The target is a BolA/IbaG family iron-sulfur metabolism protein from Sphingomonadales.

Target sequence: MTVAQEMETLLKGAFAPSKLEIINDSAKHSGHSGDDGSGESHFTIVIESEHFSGVSRLNRQRKINGALGDIPGQRVHALAIKASAPDE

Starting antibody Fv, with the heavy (H:) and light (L:) chains each numbered sequentially: VH: QVQLVQSGAEVKKPGASVKVSCKASGYTFTDFYMNWVRQAPRQGLEWMGMINPEDGVTRYAQKFKDRVTMTRDTSTSTVYMELSSLRSEDTAVYYCARSPIVFPSPLGLGYWGQGTLVTVSS VL: DIVMTQTPLSLSVTPGQPASISCRSSESVVSKNGINFLYWYLHKPGQPPQLLIYLASNRLSGVPDRFSGSGSGTDFTLKISRVEAEDVGVYYCMQYYKLPVTFGGGTKVEIK

The predicted pose of the binder on its target:
């Protein structure tokens, strides 16, 4: 199971998102600081969920990091998060 | 590296209280629930409750809600579980266990402390 | 409360042979988007419980591929394709779909 597949499973479980896209940005960072050669070092998450309604942008990021467990910082070097609620 | 280190074994008499600590390291303390689970001798695992370390809000299993209090100290990254009015059937190993700060939890209880034996005897 | 029922209570397995453990919940643990909030743990003597399988069928990183989980709704199975000495212990299923969190009664796996 790829890291992207793991993240998709965890985020679906935590947030039942109406929109979810996980973009592997690792190729754009090949040979740079933070590239571990795995092809799974850099990702962007685009996620929309009712669970984010009334939640600050900072706290949305924290909830997403919590749902992903050890993946941020341990298995993925960089993770960009674009989290929205349906009413936005 | 995530670690949950619990306080040492305790021996208590019926009617007393016990307070077990769980010190977290290797992650952002306030980004995960801390759960407490116990196992009495020759019994299965029993969930007691959980605390959100950010705001201190707790959810307790109905069986324990009148006797259990969970607190935290964010400056030391430590969670406490206090169980009052102890009975012999409270003899058990008590574990702290981390889960994501969301419910339902997608990773369940992924990291556990080493356990704290509490023995309640006359 | 959601009651979790495991069978069998114990297994005595010849090394290298398969083992299968059943877990049934008294209520569905599947969300409307198809996610089963069902977990499998191994509890070895002298150690805390270890998570093996999350969301019914996903192996936690570092768990050997001889472990597999399956099932949906109320009926779940953990399989060990080839039991090794290090697999000895008590296996628990757990639901984390509704509070209170509840565990099955456990299945003890031994080598004979």
């Amino acid at each position: 199971m790829t890291v992207a597949q793991e993240m998709e499973t965890l985020l679906k479980g935590a947030f039942a998102p109406s929109k979810l896209e996980i973009i592997n940005d690792s190729a754009k960072h090949s040979g740079h600081s933070g590239d571990d050669g795995s092809g799974e070092s850099h990702f962007t998450i685009v996620i929309e969920s009712e669970h984010f309604s009334g939640v600050s942008r900072l706290n949305r990021q924290r909830k997403i990091n919590g749902a992903l467990g050890d993946i941020p910082g341990q298995r993925v070097h960089a993770l960009a998060i674009k989290a929205s609620a349906p009413d936005e | 590296q995530v670690q949950l280190v619990q306080s040492g074994a305790e021996v208590k008499k019926p009617g007393a209280s016990v307070k077990v600590s769980c010190k977290a390291s290797g992650y952002t303390f306030t980004d995960f629930y801390m759960n407490w689970v116990r196992q009495a001798p020759r019994q299965g695992l029993e969930w007691m409750g959980m605390i959100n370390p950010e705001d201190g809000v707790t959810r307790y299993a109905q069986k324990f809600k009148d006797r259990v209090t969970m607190t935290r100290d964010t400056s030391t990254s430590t969670v406490y579980m206090e169980l009052s009015s102890l009975r012999s059937e409270d003899t058990a190993v008590y574990y702290c266990a981390r889960s994501p700060i969301v419910f339902p939890s997608p990773l369940g209880l992924g990291y556990w402390g080493q356990g704290t034996l509490v023995t309640v005897s006359s | 409360d959601i009651v979790m029922t495991q069978t069998p209570l114990s297994l005595s397995v010849t090394p290298g042979q398969p083992a299968s453990i059943s877990c049934r919940s008294s209520e569905s643990v599947v969300s409307k988007n198809g996610i089963n909030f069902l977990y499998w743990y191994l509890h070895k003597p002298g150690q805390p419980p270890q998570l093996l399988i999350y969301l019914a069928s996903n192996r936690l990183s570092g768990v050997p591929d001889r472990f597999s989980g399956s099932g949906s709704g109320t009926d779940f199975t953990l399989k060990i394709s080839r039991v090794e000495a290090e697999d000895v212990g008590v296996y628990y299923c757990m639901q984390y779909y509704k509070l209170p969190v509840t565990f099955g009664g456990g299945t003890k796996v031994e080598i004979k």

All structures and binding outcomes here are computed predictions, not measurements.

## Mutant 1: H:I101V

H:I101V, in CDR-H3, leaves the prediction about where it was. H:Ile101 only grazes target Arg62 and Lys63, and valine, one carbon smaller, keeps a faint contact with Lys63 alone. The extra carbon seems to contribute little in this setting, and the starting design remains the parent.

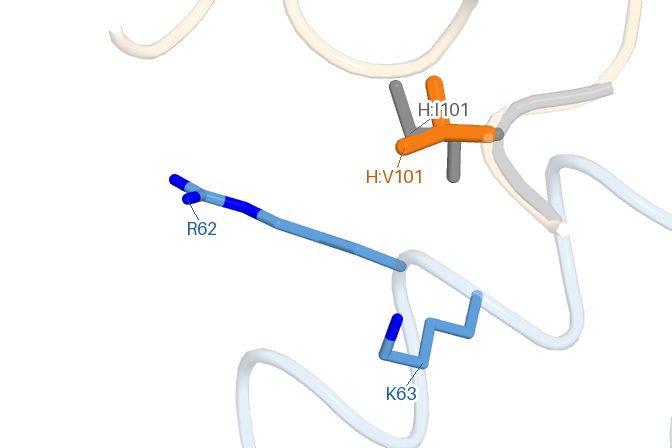
H:I101V beside target Arg62 and Lys63, with the old side chain in gray, the new one in orange and the target's residues in blue. In every panel, a dashed line is a polar contact in that particular model; only those that persist from model to model count as bonds in the text.

## Mutant 2: L:F37N and L:N58I

With L:F37N in CDR-L1 and L:N58I in CDR-L2, the mutant comes out behind in the prediction. In the parent, L:Phe37 lies against target Gly13 and L:Asn58 touches target Met1. The mutant cannot be placed reliably on the target, so its contacts are unknown.

A glycine leaves an exposed patch of helix backbone that a flat ring can cover, and a small polar asparagine may do that poorly. Either replacement could be responsible, however, and neither is kept.

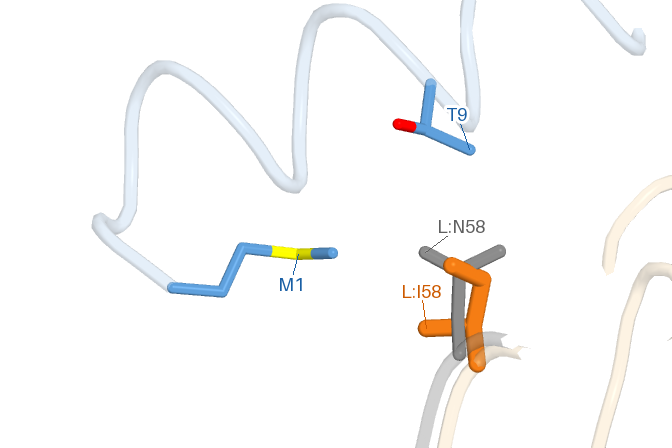
L:N58I, shown with target Met1 and Thr9.

## Mutant 3: H:E54D

The CDR-H2 replacement H:E54D is about as likely to bind as the parent, by the model. H:Glu54 forms a salt bridge with target Arg62, and aspartate preserves it despite being a methylene shorter. Either acid apparently reaches the long, flexible arginine. The parent is unchanged.

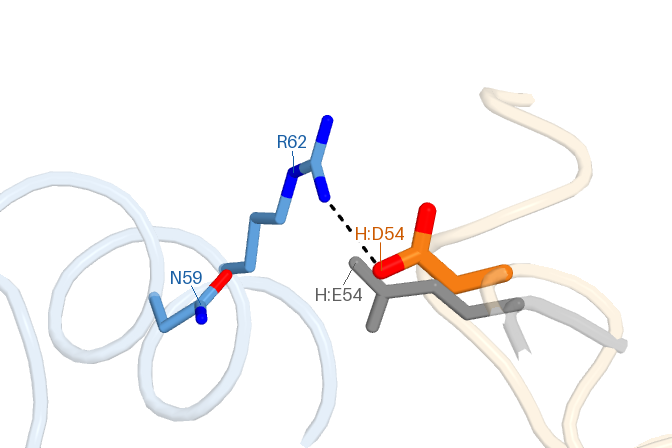
H:E54D, shown with target Asn59 and Arg62.

## Mutant 4: H:P106K

H:P106K, in CDR-H3, falls far behind in the prediction. H:Pro106 nestles against target Leu10, Gly13, Ala14 and Ala67, where two helical stretches form a largely nonpolar surface. The lysine mutant has no dependable modelled pose.

A compact ring suits such a surface, whereas lysine would bring a long side chain and a charge that is costly to bury. Losing proline may also loosen the loop. The parent keeps H:Pro106.

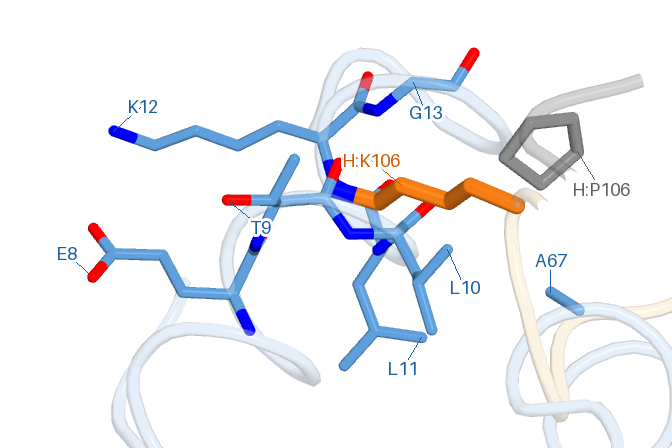
H:P106K laid onto the parent's pose, with target Glu8, Thr9, Leu10, Leu11, Lys12, Gly13 and Ala67.

## Mutant 5: H:P106W and L:S61W

Combining H:P106W in CDR-H3 with L:S61W in CDR-L2 makes binding far less likely, by the model. The parent's H:Pro106 fits closely against the target helices, while L:Ser61 merely brushes target Arg75. No trustworthy arrangement emerges for the mutant.

Tryptophan is plausibly too bulky for the space around target Gly13 and Ala14, although its effect there cannot be separated from the light-chain replacement. Both are dropped.

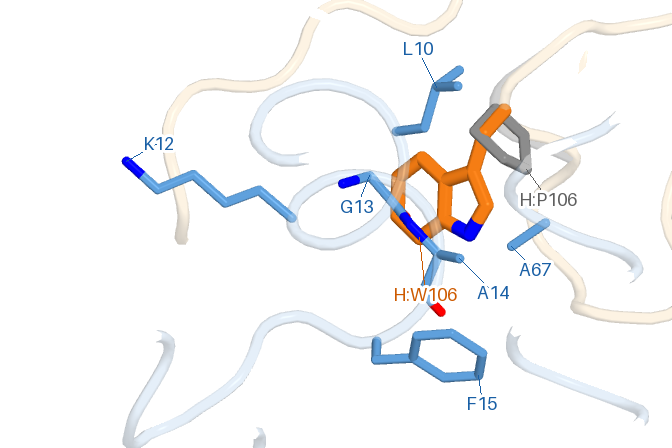
H:P106W superimposed on the parent's pose, with target Leu10, Lys12, Gly13, Ala14, Phe15 and Ala67.

## Mutant 6: H:L107F and L:N33L

H:L107F in CDR-H3 and L:N33L in CDR-L1 together finish roughly level with the parent in the prediction. H:Leu107 touches target Leu10, and phenylalanine keeps that contact while extending to Ala67, Leu68 and Gly69. L:Asn33 hydrogen bonds to the backbone of target Lys12 and rests against Ala16. Leucine touches both residues, but its side chain cannot make the bond.

Elsewhere, L:Tyr54 gains a hydrogen bond to target Glu6, while target Arg62 loses its hydrogen bond with the H:Thr30 backbone and its salt bridge with H:Glu54. Broader packing may be offset by the lost polar contacts. Neither replacement is carried forward.

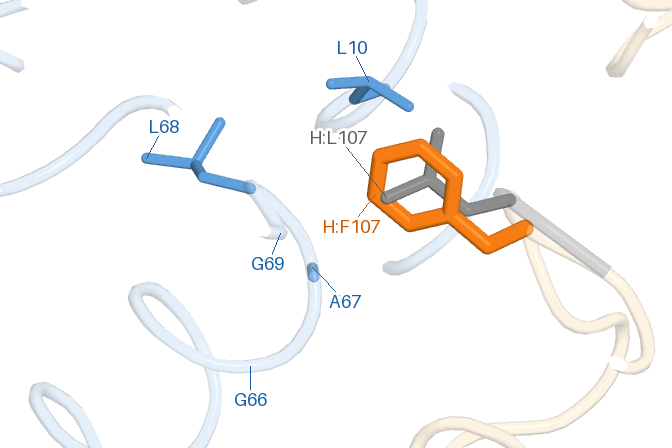
H:L107F, shown with target Leu10, Gly66, Ala67, Leu68 and Gly69.

## Mutant 7: H:L107H and L:N33F

At the same positions, H:L107H and L:N33F put the mutant far behind in the prediction. The parent has H:Leu107 against target Leu10 and L:Asn33 at target Lys12 and Ala16, but the mutant's placement is too uncertain to show what becomes of these contacts.

Mutant 6 tolerates both a ring at H:107 and the loss of the asparagine's hydrogen bond. Likelier causes here are therefore histidine's polarity beside target Leu10, phenylalanine's bulk at L:33, or both. The parent stands.

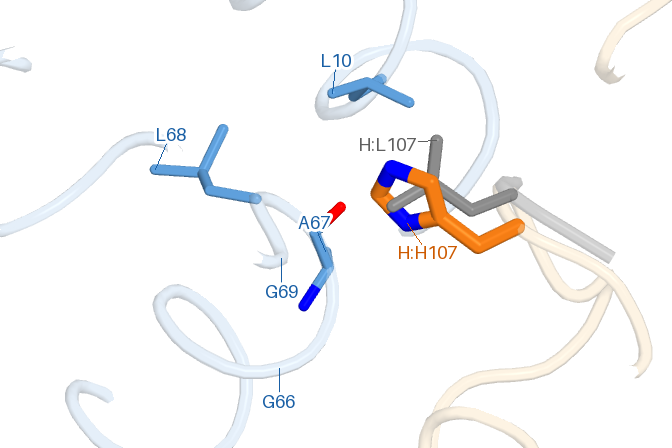
H:L107H, shown with target Leu10, Gly66, Ala67, Leu68 and Gly69.

## Mutant 8: H:P106L

By the model, H:P106L in CDR-H3 is far less likely to bind. Proline's fit against target Leu10, Gly13, Ala14 and Ala67 gives way to a complex that cannot be modelled with confidence.

Leucine is nonpolar, so charge alone cannot explain the results at this position. Lysine, tryptophan and leucine are all larger than proline and all lack its backbone constraint, which suggests that compactness, loop shape or both matter. The replacement is not kept.

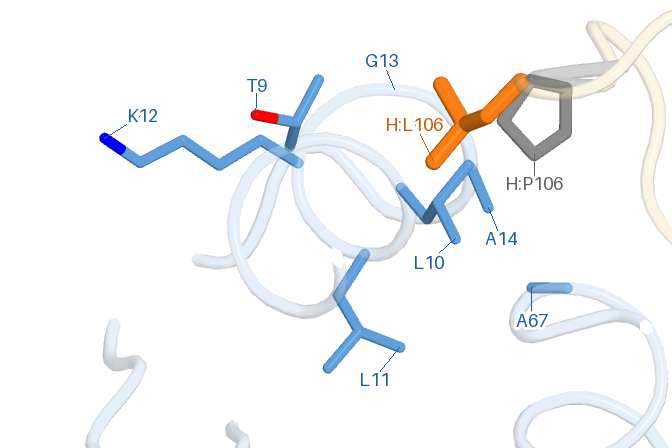
H:P106L laid onto the parent's pose, with target Thr9, Leu10, Leu11, Lys12, Gly13, Ala14 and Ala67.

## Mutant 9: H:D31Q and L:S61D

The pair H:D31Q in CDR-H1 and L:S61D in CDR-L2 comes out behind in the prediction. In the parent, H:Asp31 forms a salt bridge with target Arg62, and L:Ser61 lies just within reach of target Arg75. The mutant yields no reliable pose.

Neutral glutamine cannot form that salt bridge, which may leave target Arg62 less well partnered. The new light-chain charge could also contribute. The parent keeps both original residues.

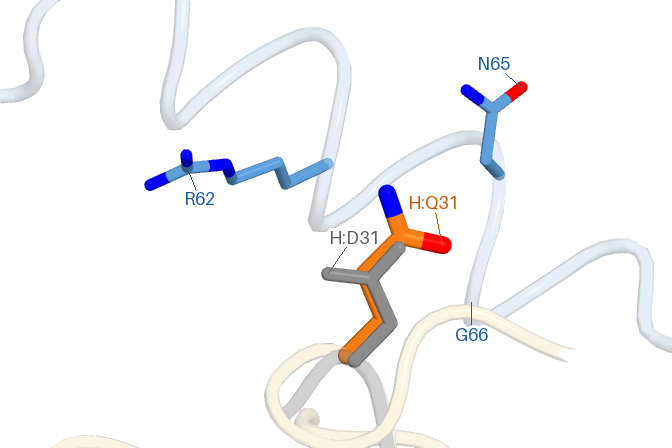
H:D31Q, shown with target Arg62, Asn65 and Gly66.

## Mutant 10: L:L99V

L:L99V, in CDR-L3, makes no appreciable difference to the prediction. Neither leucine nor valine holds a consistent contact with the target, so a neutral result is reasonable for this conservative replacement. The parent stays as it is.

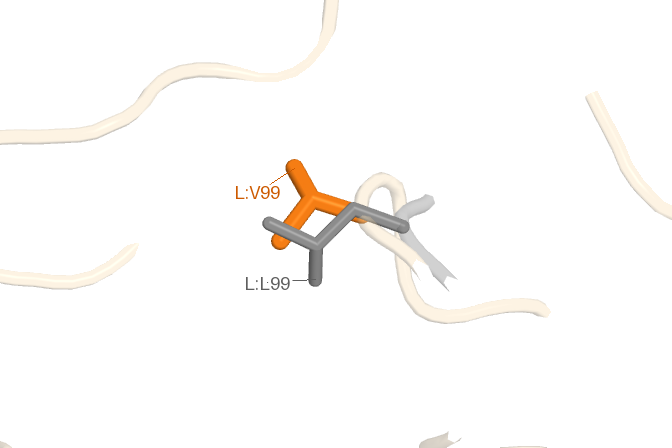
L:L99V, with no target residue close enough to be drawn.

## Mutant 11: H:I101E

With H:I101E in CDR-H3, the mutant is about even with the parent in the prediction. Glutamate, like isoleucine, only skims target Arg62 and Lys63. An acid might be expected to pair with these basic residues, but no salt bridge appears. Opposite charges probably need suitable geometry as well as proximity. The replacement is set aside.

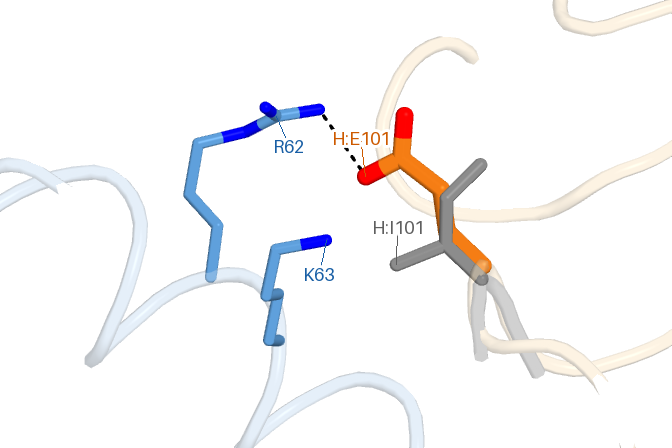
H:I101E, shown with target Arg62 and Lys63.

## Mutant 12: H:N52D and H:I101V

H:N52D in CDR-H2 and H:I101V in CDR-H3 together come out ahead in the prediction. H:Asn52 has no consistent target contact, whereas H:Asp52 forms a salt bridge with target Arg62, and H:Glu54 gives up its own. In place of isoleucine's glancing contacts, H:Val101 settles against Arg62 and makes a backbone hydrogen bond to target Lys63.

H:I101V alone is neutral in mutant 1, so the gain points to H:N52D or to the two acting together. An acid at H:52 may hold the arginine in a position that lets CDR-H3 sit closer. This mutant becomes the parent, with both replacements.

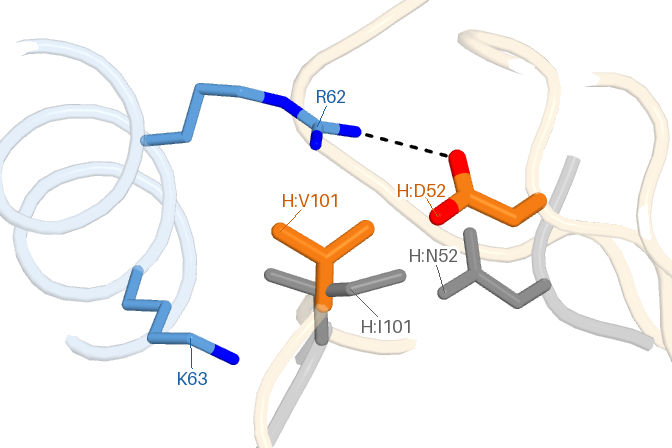
H:I101V and H:N52D, shown with target Arg62 and Lys63.

## Mutant 13: H:Y111L

H:Y111L, at the end of CDR-H3, is more likely to bind than its parent, by the model. H:Tyr111 leans on and hydrogen bonds to Asp70, in a target loop. Leucine has no lasting target contact, but the framework residue H:Val2 now meets target Gln74.

The contacts do not fully explain the gain. One possibility is that removing the ring lets this target loop approach the heavy chain more comfortably. H:Y111L joins the parent.

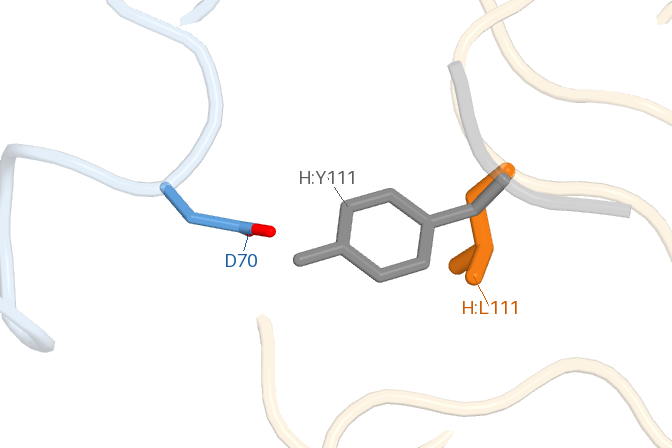
H:Y111L, shown with target Asp70.

## Mutant 14: H:D31Y

The CDR-H1 replacement H:D31Y moves the design ahead in the prediction. In this parent, H:Asp31 touches target Asn65 and no longer has the salt bridge to Arg62 seen in the starting design. Tyrosine lies against both Arg62 and Asn65.

With H:Asp52 supplying the countercharge, H:31 may be more useful as a broad surface, and aromatic rings commonly sit well against arginine. This would fit mutant 9, where the acid is removed while it still forms the bridge. H:D31Y is carried forward.

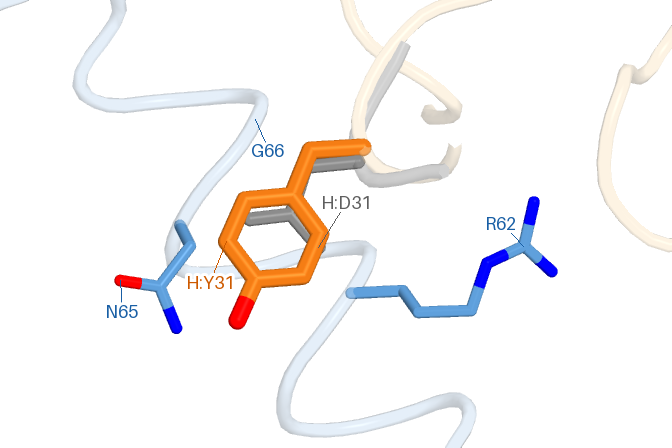
H:D31Y, shown with target Arg62, Asn65 and Gly66.

## Mutant 15: H:Y31I

H:Y31I, at the same position, makes binding less likely, by the model. Isoleucine retains tyrosine's contacts with target Arg62 and Asn65 and adds Gly66. Elsewhere, L:Phe37 gains contact with target Gly13, and H:Val102 loses contact with target Lys63.

Touching more residues need not mean fitting better. A branched aliphatic side chain may match this polar helix face less well than tyrosine's flat ring does. The parent keeps H:Tyr31.

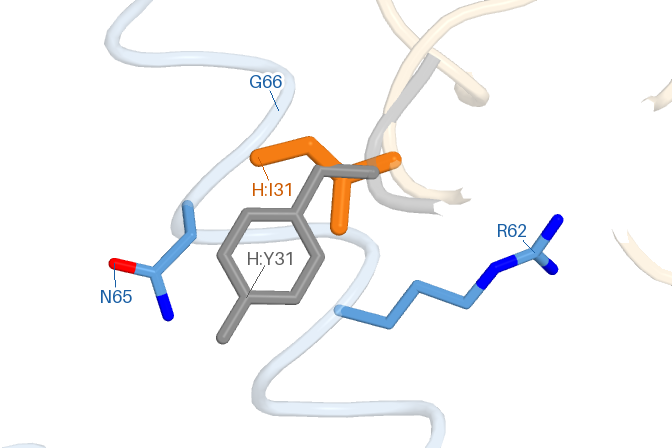
H:Y31I, shown with target Arg62, Asn65 and Gly66.

## Mutant 16: H:P100E

H:P100E, in CDR-H3, comes out far behind in the prediction. Both proline and glutamate lie against target Gly66 and Ala67. Around them, H:Pro106 loses target Ala67 and gains Gly13, L:Phe37 also reaches Gly13, and H:Gly26 makes a backbone hydrogen bond to target Gln74.

These shifts hardly account for so large a drop. Plausibly, glutamate puts an unpaired charge against a nonpolar patch and removes a constraint that shapes the loop. The parent keeps H:Pro100.

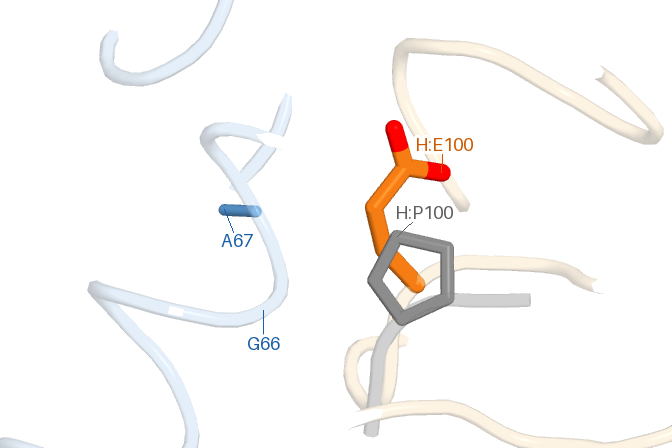
H:P100E, shown with target Gly66 and Ala67.

## The resulting design

The best design overall is mutant 14, which carries H:D31Y, H:N52D, H:I101V and H:Y111L with an unchanged light chain. It comes out far ahead of the starting design in the prediction, and its interface is modelled with confidence.

Final sequence: VH: QVQLVQSGAEVKKPGASVKVSCKASGYTFTYFYMNWVRQAPRQGLEWMGMIDPEDGVTRYAQKFKDRVTMTRDTSTSTVYMELSSLRSEDTAVYYCARSPVVFPSPLGLGLWGQGTLVTVSS VL: DIVMTQTPLSLSVTPGQPASISCRSSESVVSKNGINFLYWYLHKPGQPPQLLIYLASNRLSGVPDRFSGSGSGTDFTLKISRVEAEDVGVYYCMQYYKLPVTFGGGTKVEIK

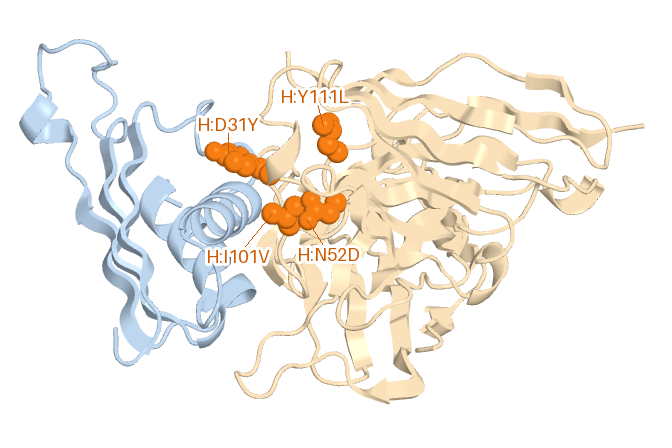
The whole final complex, with the target in pale blue, the binder in pale orange and the side chains that differ from the start as orange spheres.

## What this target wants

The predictions favor compact, nonpolar CDR-H3 residues against the target helices. H:Pro100 covers target Gly66 and Ala67, and H:Pro106 meets Leu10, Ala14 and Ala67. Every mutant that replaces either proline falls far behind. H:Val102, never varied here, and H:Leu107 complete this surface, while L:Asn33, L:Ile35 and L:Tyr54 touch target Ala16, Gly13 and Leu10, respectively.

Around target Arg62, the favored combination is an acid at H:52, tyrosine at H:31 and valine at H:101, supported by the H:Thr30 backbone. At the target loop, H:Arg98 pairs with Asp70 and H:Val2 touches Asp70 and Gln74. Leucine is preferred to tyrosine at H:111, even at the cost of a hydrogen bond.

The predictions argue against larger or charged residues at the two prolines and against isoleucine in place of H:Tyr31. With less certainty, because these replacements come in pairs, they also discourage histidine at H:107, phenylalanine at L:33 and loss of the L:Phe37 ring. A new charge looks most useful where it can form a well-placed salt bridge, and is best kept off the target's glycine- and alanine-rich patch.